The target is a pyridoxamine 5'-phosphate oxidase N-terminal domain-containing protein from Actinomycetes; the sequence used may represent a single domain. The site spans several strands bearing hydrophobic side chains, the edges of nearby helices, and a loop that runs through phenylalanine, proline, glycine, serine and arginine.

Target sequence: METLSLADFTSFVRANPLGVVATTAPNGHPEAALVSFAVTPDGSLLFNAHHTTRKVANLRANPRAAAVIGCTGTISVQVEGEAVLESSTDAAQIYLEQFPGSRALDEAFALLRLTPDWLRSYDASVEPARVSEGVPAWQ

Starting minibinder, 65 residues: MTKKEIKKEMKKTLKKQFNFNDAAVEFLDAAIDALAERLSKVKGLSEEEQKEEATIFIDDFLSFQ

Computed backbone of the complex, before any changes:
Amino acid sequence: METLSLADFTSFVRANPLGVVATTAPNGHPEAALVSFAVTPDGSLLFNAHHTTRKVANLRANPRAAAVIGCTGTISVQVEGEAVLESSTDAAQIYLEQFPGSRALDEAFALLRLTPDWLRSYDASVEPARVSEGVPAWQ
Amino acid sequence: MTKKEIKKEMKKTLKKQFNFNDAAVEFLDAAIDALAERLSKVKGLSEEEQKEEATIFIDDFLSFQ
């Protein structure tokens, strides 16, 4: 795979929802946490978090975020972009379609939308490992 | 439900309600074991209520990181 398409990215995220999001604390320190990623048809990532978590506070102050998706297999995708609080009921329905057990509509939780502006995929299922990176093709 | 039964229910929930594959569930095995132990000690719950709480325990685990 030379370039990750929208279809390949969305299929990968749907199959590999467990990931890590990285945020920046007010002191400039990186902080990371496990999340479940849903994906929108247009290639945005959605994740849900309790409103009291550090990642929510960090993103309110600085929307730059990174993510790693596919932590348990031979393929991983690194994402960079901006994550902002999402108030759309359409986005919440997309999230709940992918994670019916989530309480994403509960007011105690914040839904975040990470819009990718850089991707790097690493595929160790082949030799030598296949790498591709760049601005998402659908931007 | 016993701890063992709750743990099985939590793994089923991760696959069905959170779309996790087998590798992700195995990655989380120790966390799921701890969550099942905690839920097994909550008194006064029917079996159906324990299943509902299992989903909440998992959603909390994923949402409070």

All structures and binding changes here are computed predictions, not laboratory measurements.

## Variant 1

The starting design receives Phe27→His + Ser63→His. Binder Phe27, in helix 2, lies against target Leu18 and Thr72, while Ser63, in helix 3, touches target Phe109 and shares a backbone hydrogen bond with His50.

The pair is predicted to be severely damaging. No reliable bound arrangement emerges, so there are no new contacts to interpret, and the starting design stays.

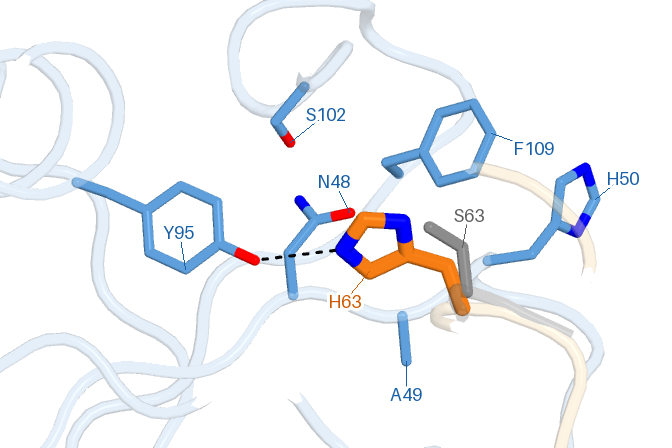
Ser63→His near target Asn48, His50 and Phe109, with the old side chain gray, the new one orange and target residues blue. Here and below, any dashes link polar atoms that lie close in one sampled model; only those that persist from model to model count as bonds in the text.

## Variant 2

Ser63→Thr alone adds a methyl group to the binder residue beside target His50 and Phe109.

Predicted affinity increases, making this the best design so far. Threonine keeps both contacts and also reaches target Asn48 and Ala49, probably filling space that serine leaves open against the strand. Elsewhere, binder Asn19 moves its hydrogen bond from the target backbone at Arg14 to Gln98.

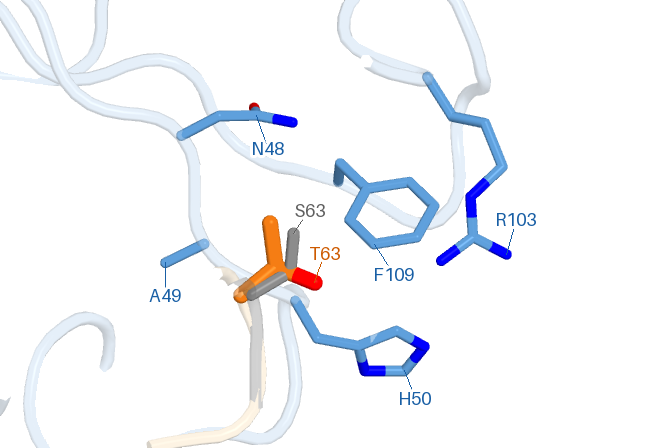
Ser63→Thr beside target Asn48, Ala49, His50 and Phe109.

## Variant 3

Phe20→Thr + Thr63→Ser removes a binder loop ring that rests on target Pro17 and Leu18, along with the methyl just added near target Asn48.

The combination is predicted to be neutral and is not kept. Binder Thr20 has no stable partner, Ser63 loses target Asn48, and Asn19 returns to target Arg14 while also touching Phe99. The ring seems dispensable, although opposing effects could be cancelling.

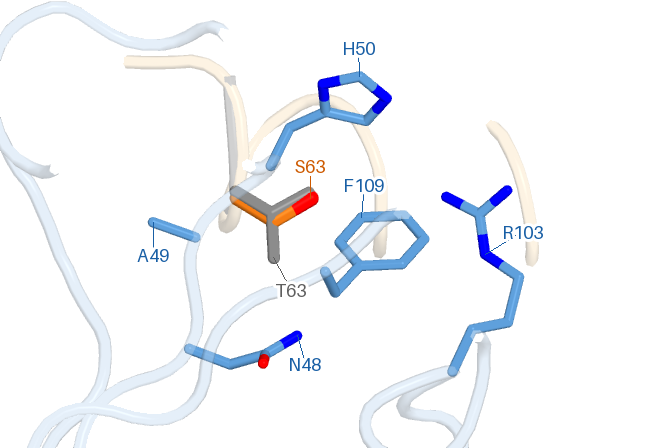
Thr63→Ser with target Asn48, Ala49, His50 and Phe109.

## Variant 4

Phe20→Met + Phe61→Tyr replaces the same loop ring over target Pro17 and Leu18, plus a helix 3 ring against target Leu34.

This variant is predicted to bind more tightly, and both replacements carry forward. The methionine retains target Leu18 and the tyrosine retains Leu34, while binder Asn19 again trades target Gln98 for Arg14 and Phe99. A flexible methionine may let the loop settle, but neither replacement is tested alone.

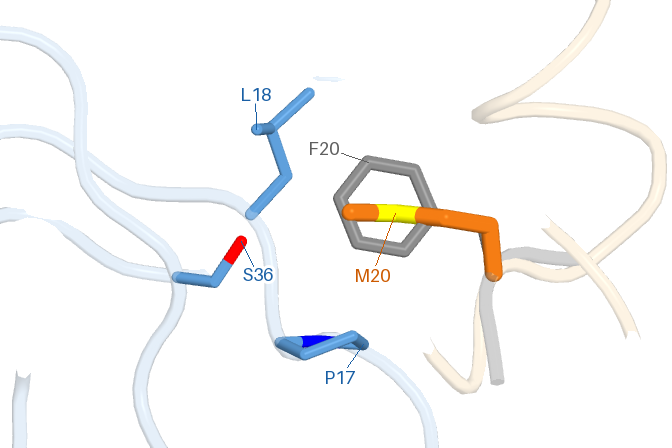
Phe20→Met near target Pro17, Leu18 and Ser36.

## Variant 5

Next comes Lys16→Glu + Thr55→Val. Binder Lys16, in helix 1, only grazes target Pro100, and Thr55, in helix 3, sits against target Gly101.

The pair is predicted to be beneficial and joins the best design so far. The contacts are unchanged and do not explain why. Valine may suit the close approach to glycine better than a hydroxyl-bearing side chain, or glutamate may ease repulsion in the lysine-rich helix.

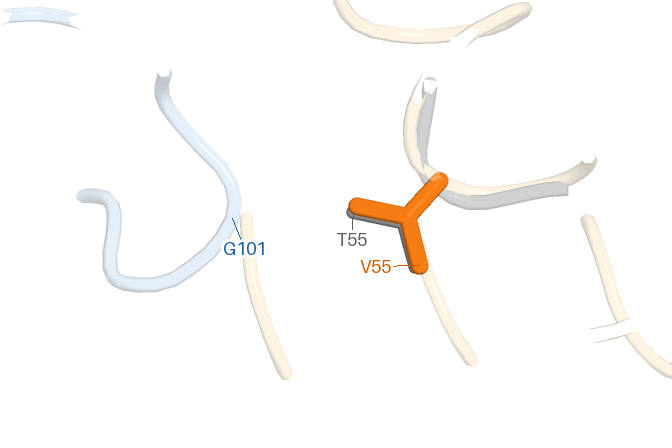
Thr55→Val next to target Gly101.

## Variant 6

Gln17→Leu + Asn19→Phe makes two polar binder residues hydrophobic. Gln17 pairs backbone to backbone with target Gly101; Asn19 hydrogen-bonds to the backbone of target Arg14 and touches Pro17 and Phe99.

Predicted affinity decreases sharply. The leucine keeps the backbone pairing and adds target Pro100, but the phenylalanine contacts only target Gln98, and binder Met20 leaves target Leu18. Losing the asparagine's hold on the target is a plausible cause.

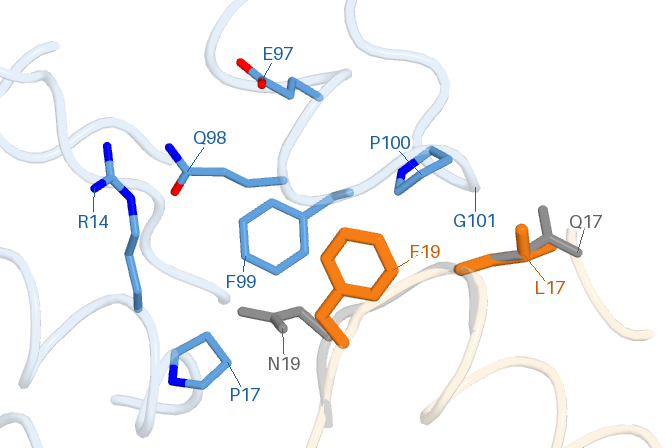
Gln17→Leu + Asn19→Phe among target Arg14, Pro17, Gln98, Phe99, Pro100 and Gly101.

## Variant 7

Ala24→Val + Val55→Leu enlarges two binder side chains: the helix 2 alanine, which just brushes target Thr72, and the valine against target Gly101.

The variant is predicted to bind more weakly and is dropped. The leucine still meets Gly101, while the new valine reaches target Leu18 and binder Met20 loses it. The added bulk may simply displace existing packing.

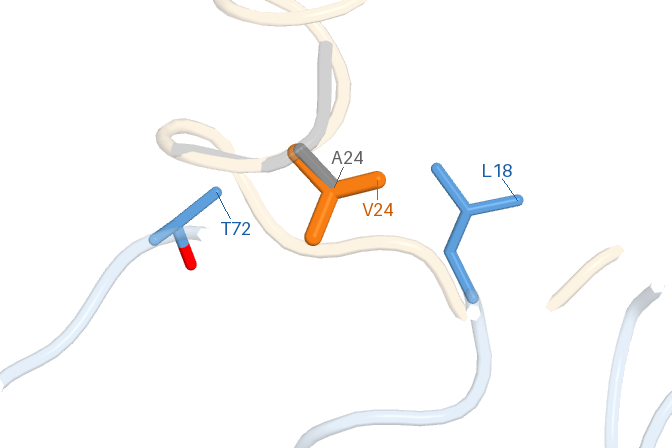
Ala24→Val near target Leu18 and Thr72.

## Variant 8

Thr63→Gly removes the binder side chain nestled against target Asn48, Ala49 and Phe109.

This is predicted to destabilize the complex greatly. The backbone bond to target His50 survives, but the packing disappears, and binder Tyr61 loses target Leu34. That bond alone appears insufficient, and glycine may also loosen the end of helix 3.

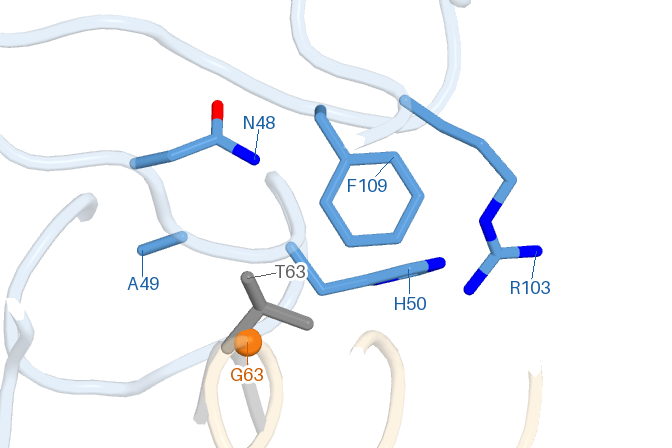
Thr63→Gly beside target Asn48, Ala49, His50 and Phe109.

## Variant 9

Phe27→Leu + Tyr61→Leu exchanges two binder rings, the first lying on target Leu18 and Thr72, the second on Leu34.

The replacements are predicted to be tolerated, with no clear gain, and are not adopted. Binder Leu27 keeps only target Thr72, which binder Ala23 now touches too, and Leu61 makes no lasting contact. Neither ring appears essential.

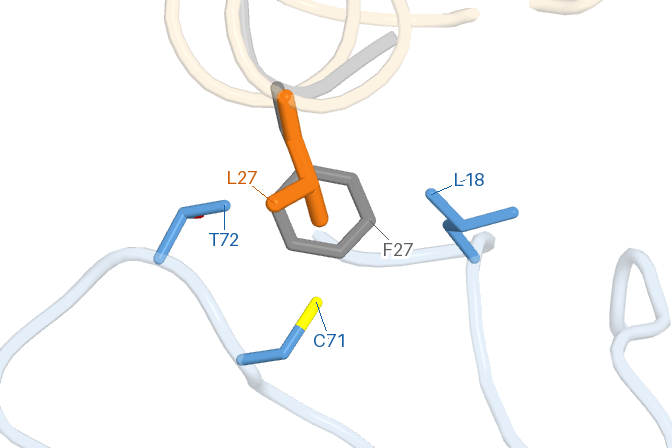
Phe27→Leu with target Leu18, Cys71 and Thr72.

## Variant 10

Phe18→Ile alters the binder loop residue that lies across target Phe99 and Gly101.

It is predicted to be strongly deleterious. Isoleucine retains only Phe99, and neighbouring binder Asn19 loses its bond to target Arg14. A shorter, branched side chain probably cannot reproduce the fit of the flat ring.

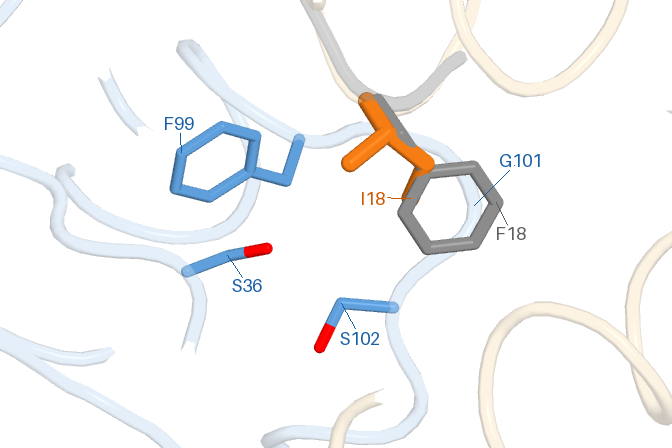
Phe18→Ile near target Ser36, Phe99, Gly101 and Ser102.

## Variant 11

Met20→Tyr + Asp60→Trp introduces two aromatics. Binder Met20 touches target Leu18, and Asp60, in helix 3, forms a salt bridge with target Arg103.

The variant is predicted to bind much more weakly. Tyrosine adds contact with target Pro17 and a hydrogen bond to Ser36, but tryptophan finds no consistent partner. Target Arg103 loses its salt bridges to both binder positions 59 and 60, which likely outweighs those additions.

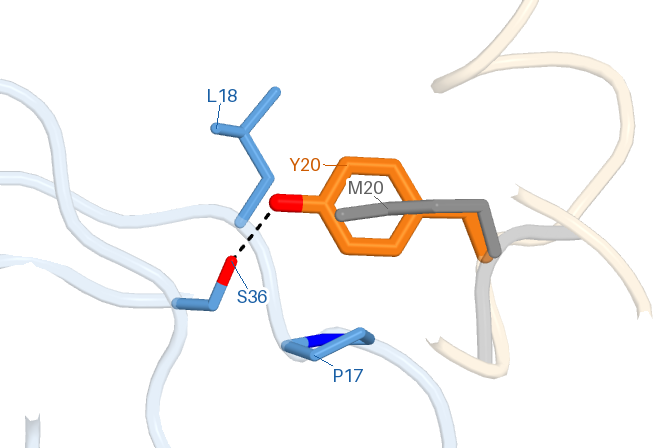
Met20→Tyr beside target Pro17, Leu18 and Ser36.

## Variant 12

Thr63→Ser + Phe64→Gln changes the binder's C-terminal end, where threonine fits against target Asn48, Ala49 and Phe109, and phenylalanine leans on His50.

Predicted affinity decreases steeply. Serine keeps Phe109 and the backbone bond but gives up Asn48 and Ala49; glutamine still touches His50. Thinner hydrophobic packing may be responsible, though serine was tolerated in variant 3 and cannot be assigned the whole loss.

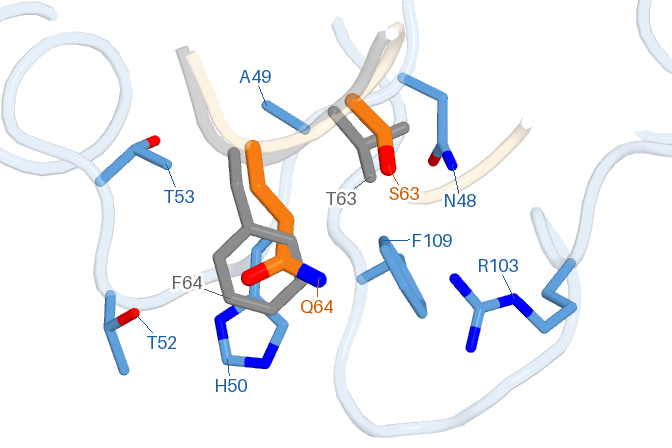
Thr63→Ser + Phe64→Gln among target Asn48, Ala49, His50, Thr53 and Phe109.

## Variant 13

Gln17→Phe + Phe64→Asn replaces the binder glutamine against target Gly101 and the ring against target His50.

Together they are predicted to be damaging. The new phenylalanine keeps the backbone bond to Gly101 but shifts its packing to target Pro100, while asparagine merely skims target His50 and Thr53. Binder Asp60 also loses its salt bridge, so reduced packing and charge pairing could both contribute.

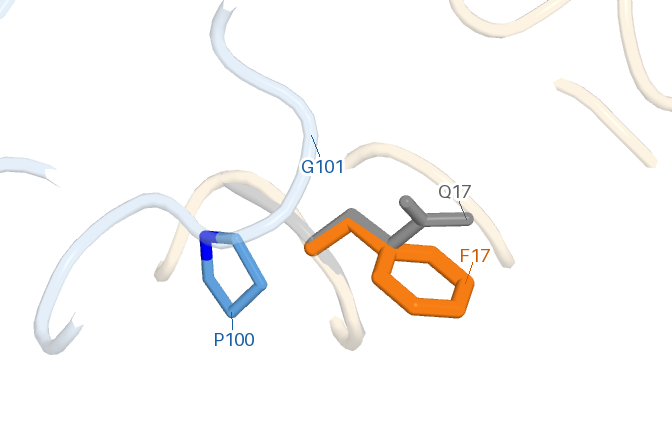
Gln17→Phe next to target Pro100 and Gly101.

## Variant 14

Asp59→Leu removes a charge from binder helix 3. The aspartate lies against target Ser102 and Arg103, engaging the arginine through both a salt bridge and a hydrogen bond to its backbone.

The replacement is predicted to destabilize the complex severely. Leucine preserves the packing but can make neither polar interaction; binder Asp60 also loses its salt bridge, and Val55 leaves target Gly101. The carboxylate probably anchors this helix to the target loop.

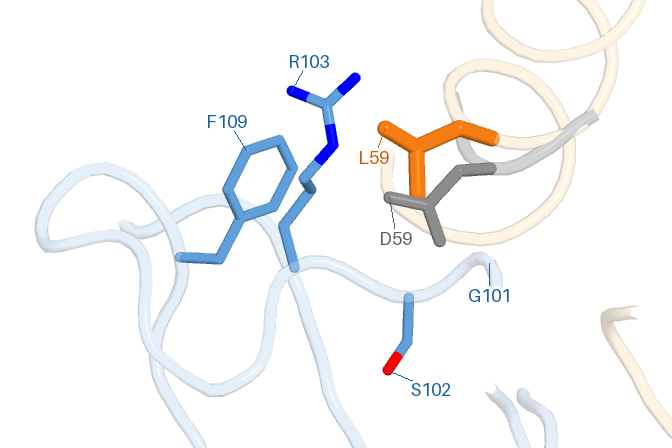
Asp59→Leu with target Gly101, Ser102, Arg103 and Phe109.

## Variant 15

Asn19→Gly + Thr63→Ala trims two binder residues. The asparagine contacts target Arg14, Pro17 and Phe99, and the threonine meets target Asn48, Ala49, His50 and Phe109.

The pair is predicted to be highly deleterious. Glycine makes only glancing contacts, without the Arg14 hydrogen bond, and alanine loses Asn48. Two separate parts of the interface seem to loosen, in unknown proportions.

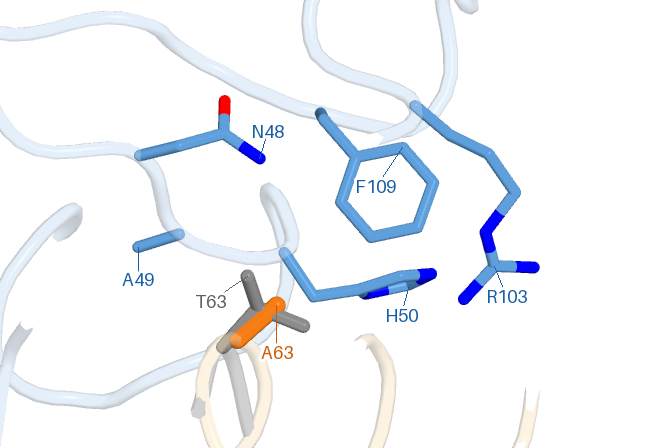
Thr63→Ala near target Asn48, Ala49, His50 and Phe109.

## Variant 16

Phe64→Leu puts an aliphatic side chain in place of the binder ring on target His50.

Predicted affinity is essentially unchanged, and phenylalanine stays. Leucine maintains the His50 contact. Alongside the glutamine and asparagine variants, this suggests that hydrophobicity matters more here than aromaticity, although each of those carried a second replacement.

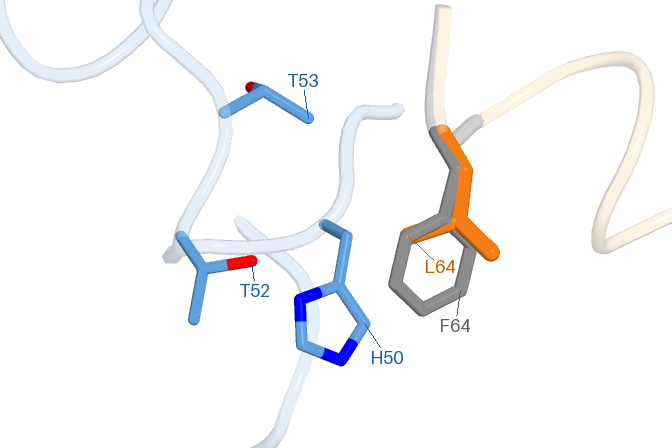
Phe64→Leu beside target His50, Thr52 and Thr53.

## Variant 17

Gln17→His + Asp60→Trp changes the binder residues that respectively lie against target Gly101 and pair with target Arg103.

This variant is predicted to bind far more weakly. Histidine keeps only the backbone bond to Gly101, and tryptophan trades the salt bridge for contact with target His50. Both variants with this tryptophan fare badly, which implicates position 60 without isolating it.

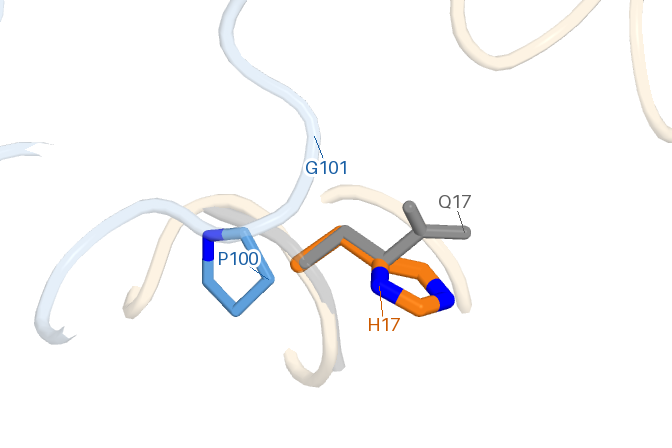
Gln17→His near target Pro100 and Gly101.

## Variant 18

Phe18→Leu substitutes another aliphatic residue for the binder ring spanning target Phe99 and Gly101.

It is predicted to be very damaging. Leucine reaches both partners, so the contacts alone do not explain the loss. Taken with the isoleucine result, it suggests a need for the broad, flat surface of the ring.

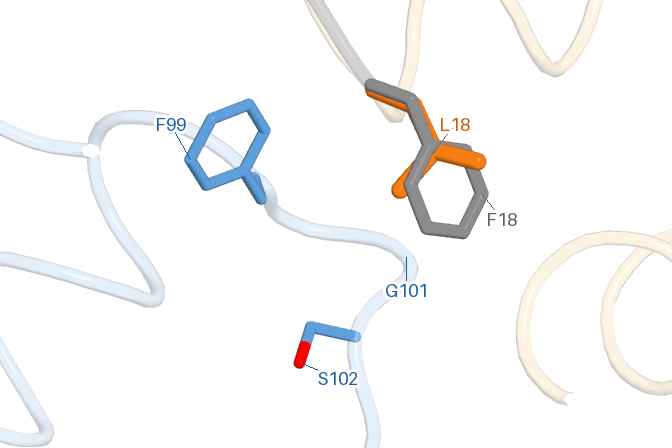
Phe18→Leu with target Phe99, Gly101 and Ser102.

## The resulting design

The best design overall is variant 5, carrying Lys16→Glu + Phe20→Met + Thr55→Val + Phe61→Tyr + Ser63→Thr. It is predicted to bind much more tightly than the start, with a confidently modelled interface.

Final sequence: MTKKEIKKEMKKTLKEQFNMNDAAVEFLDAAIDALAERLSKVKGLSEEEQKEEAVIFIDDYLTFQ

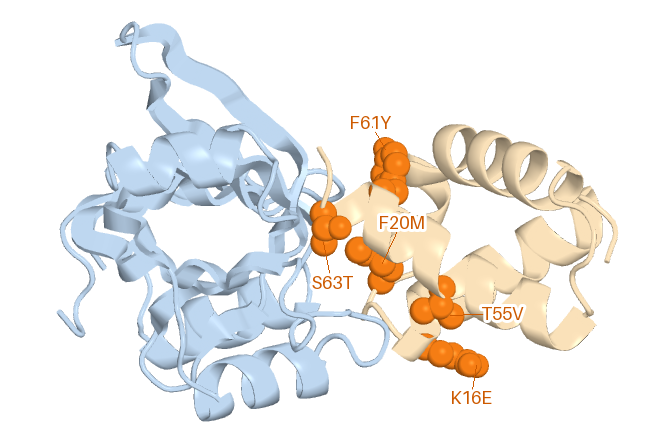
The final complex, with the target pale blue, the binder pale orange and side chains that differ from the start as orange spheres.

The predictions most clearly favor three binder residues, each supported by single replacements: aromatic Phe18 across target Phe99 and Gly101, acidic Asp59 at target Arg103, and small, branched Thr63 against target Asn48, Ala49 and Phe109. Backbone hydrogen bonds from binder positions 17 and 63 frame these contacts but do not appear sufficient alone.

With less certainty, they favor a binder with hydrogen-bonding Asn19, a second acid at 60, compact residues at 24 and 55, and a hydrophobic side chain at 64. Positions 20, 27 and 61 look more permissive. They argue against aliphatic replacements for Phe18, glycine at 63, and trading the polar anchors for hydrophobic bulk, even where that bulk makes new contacts.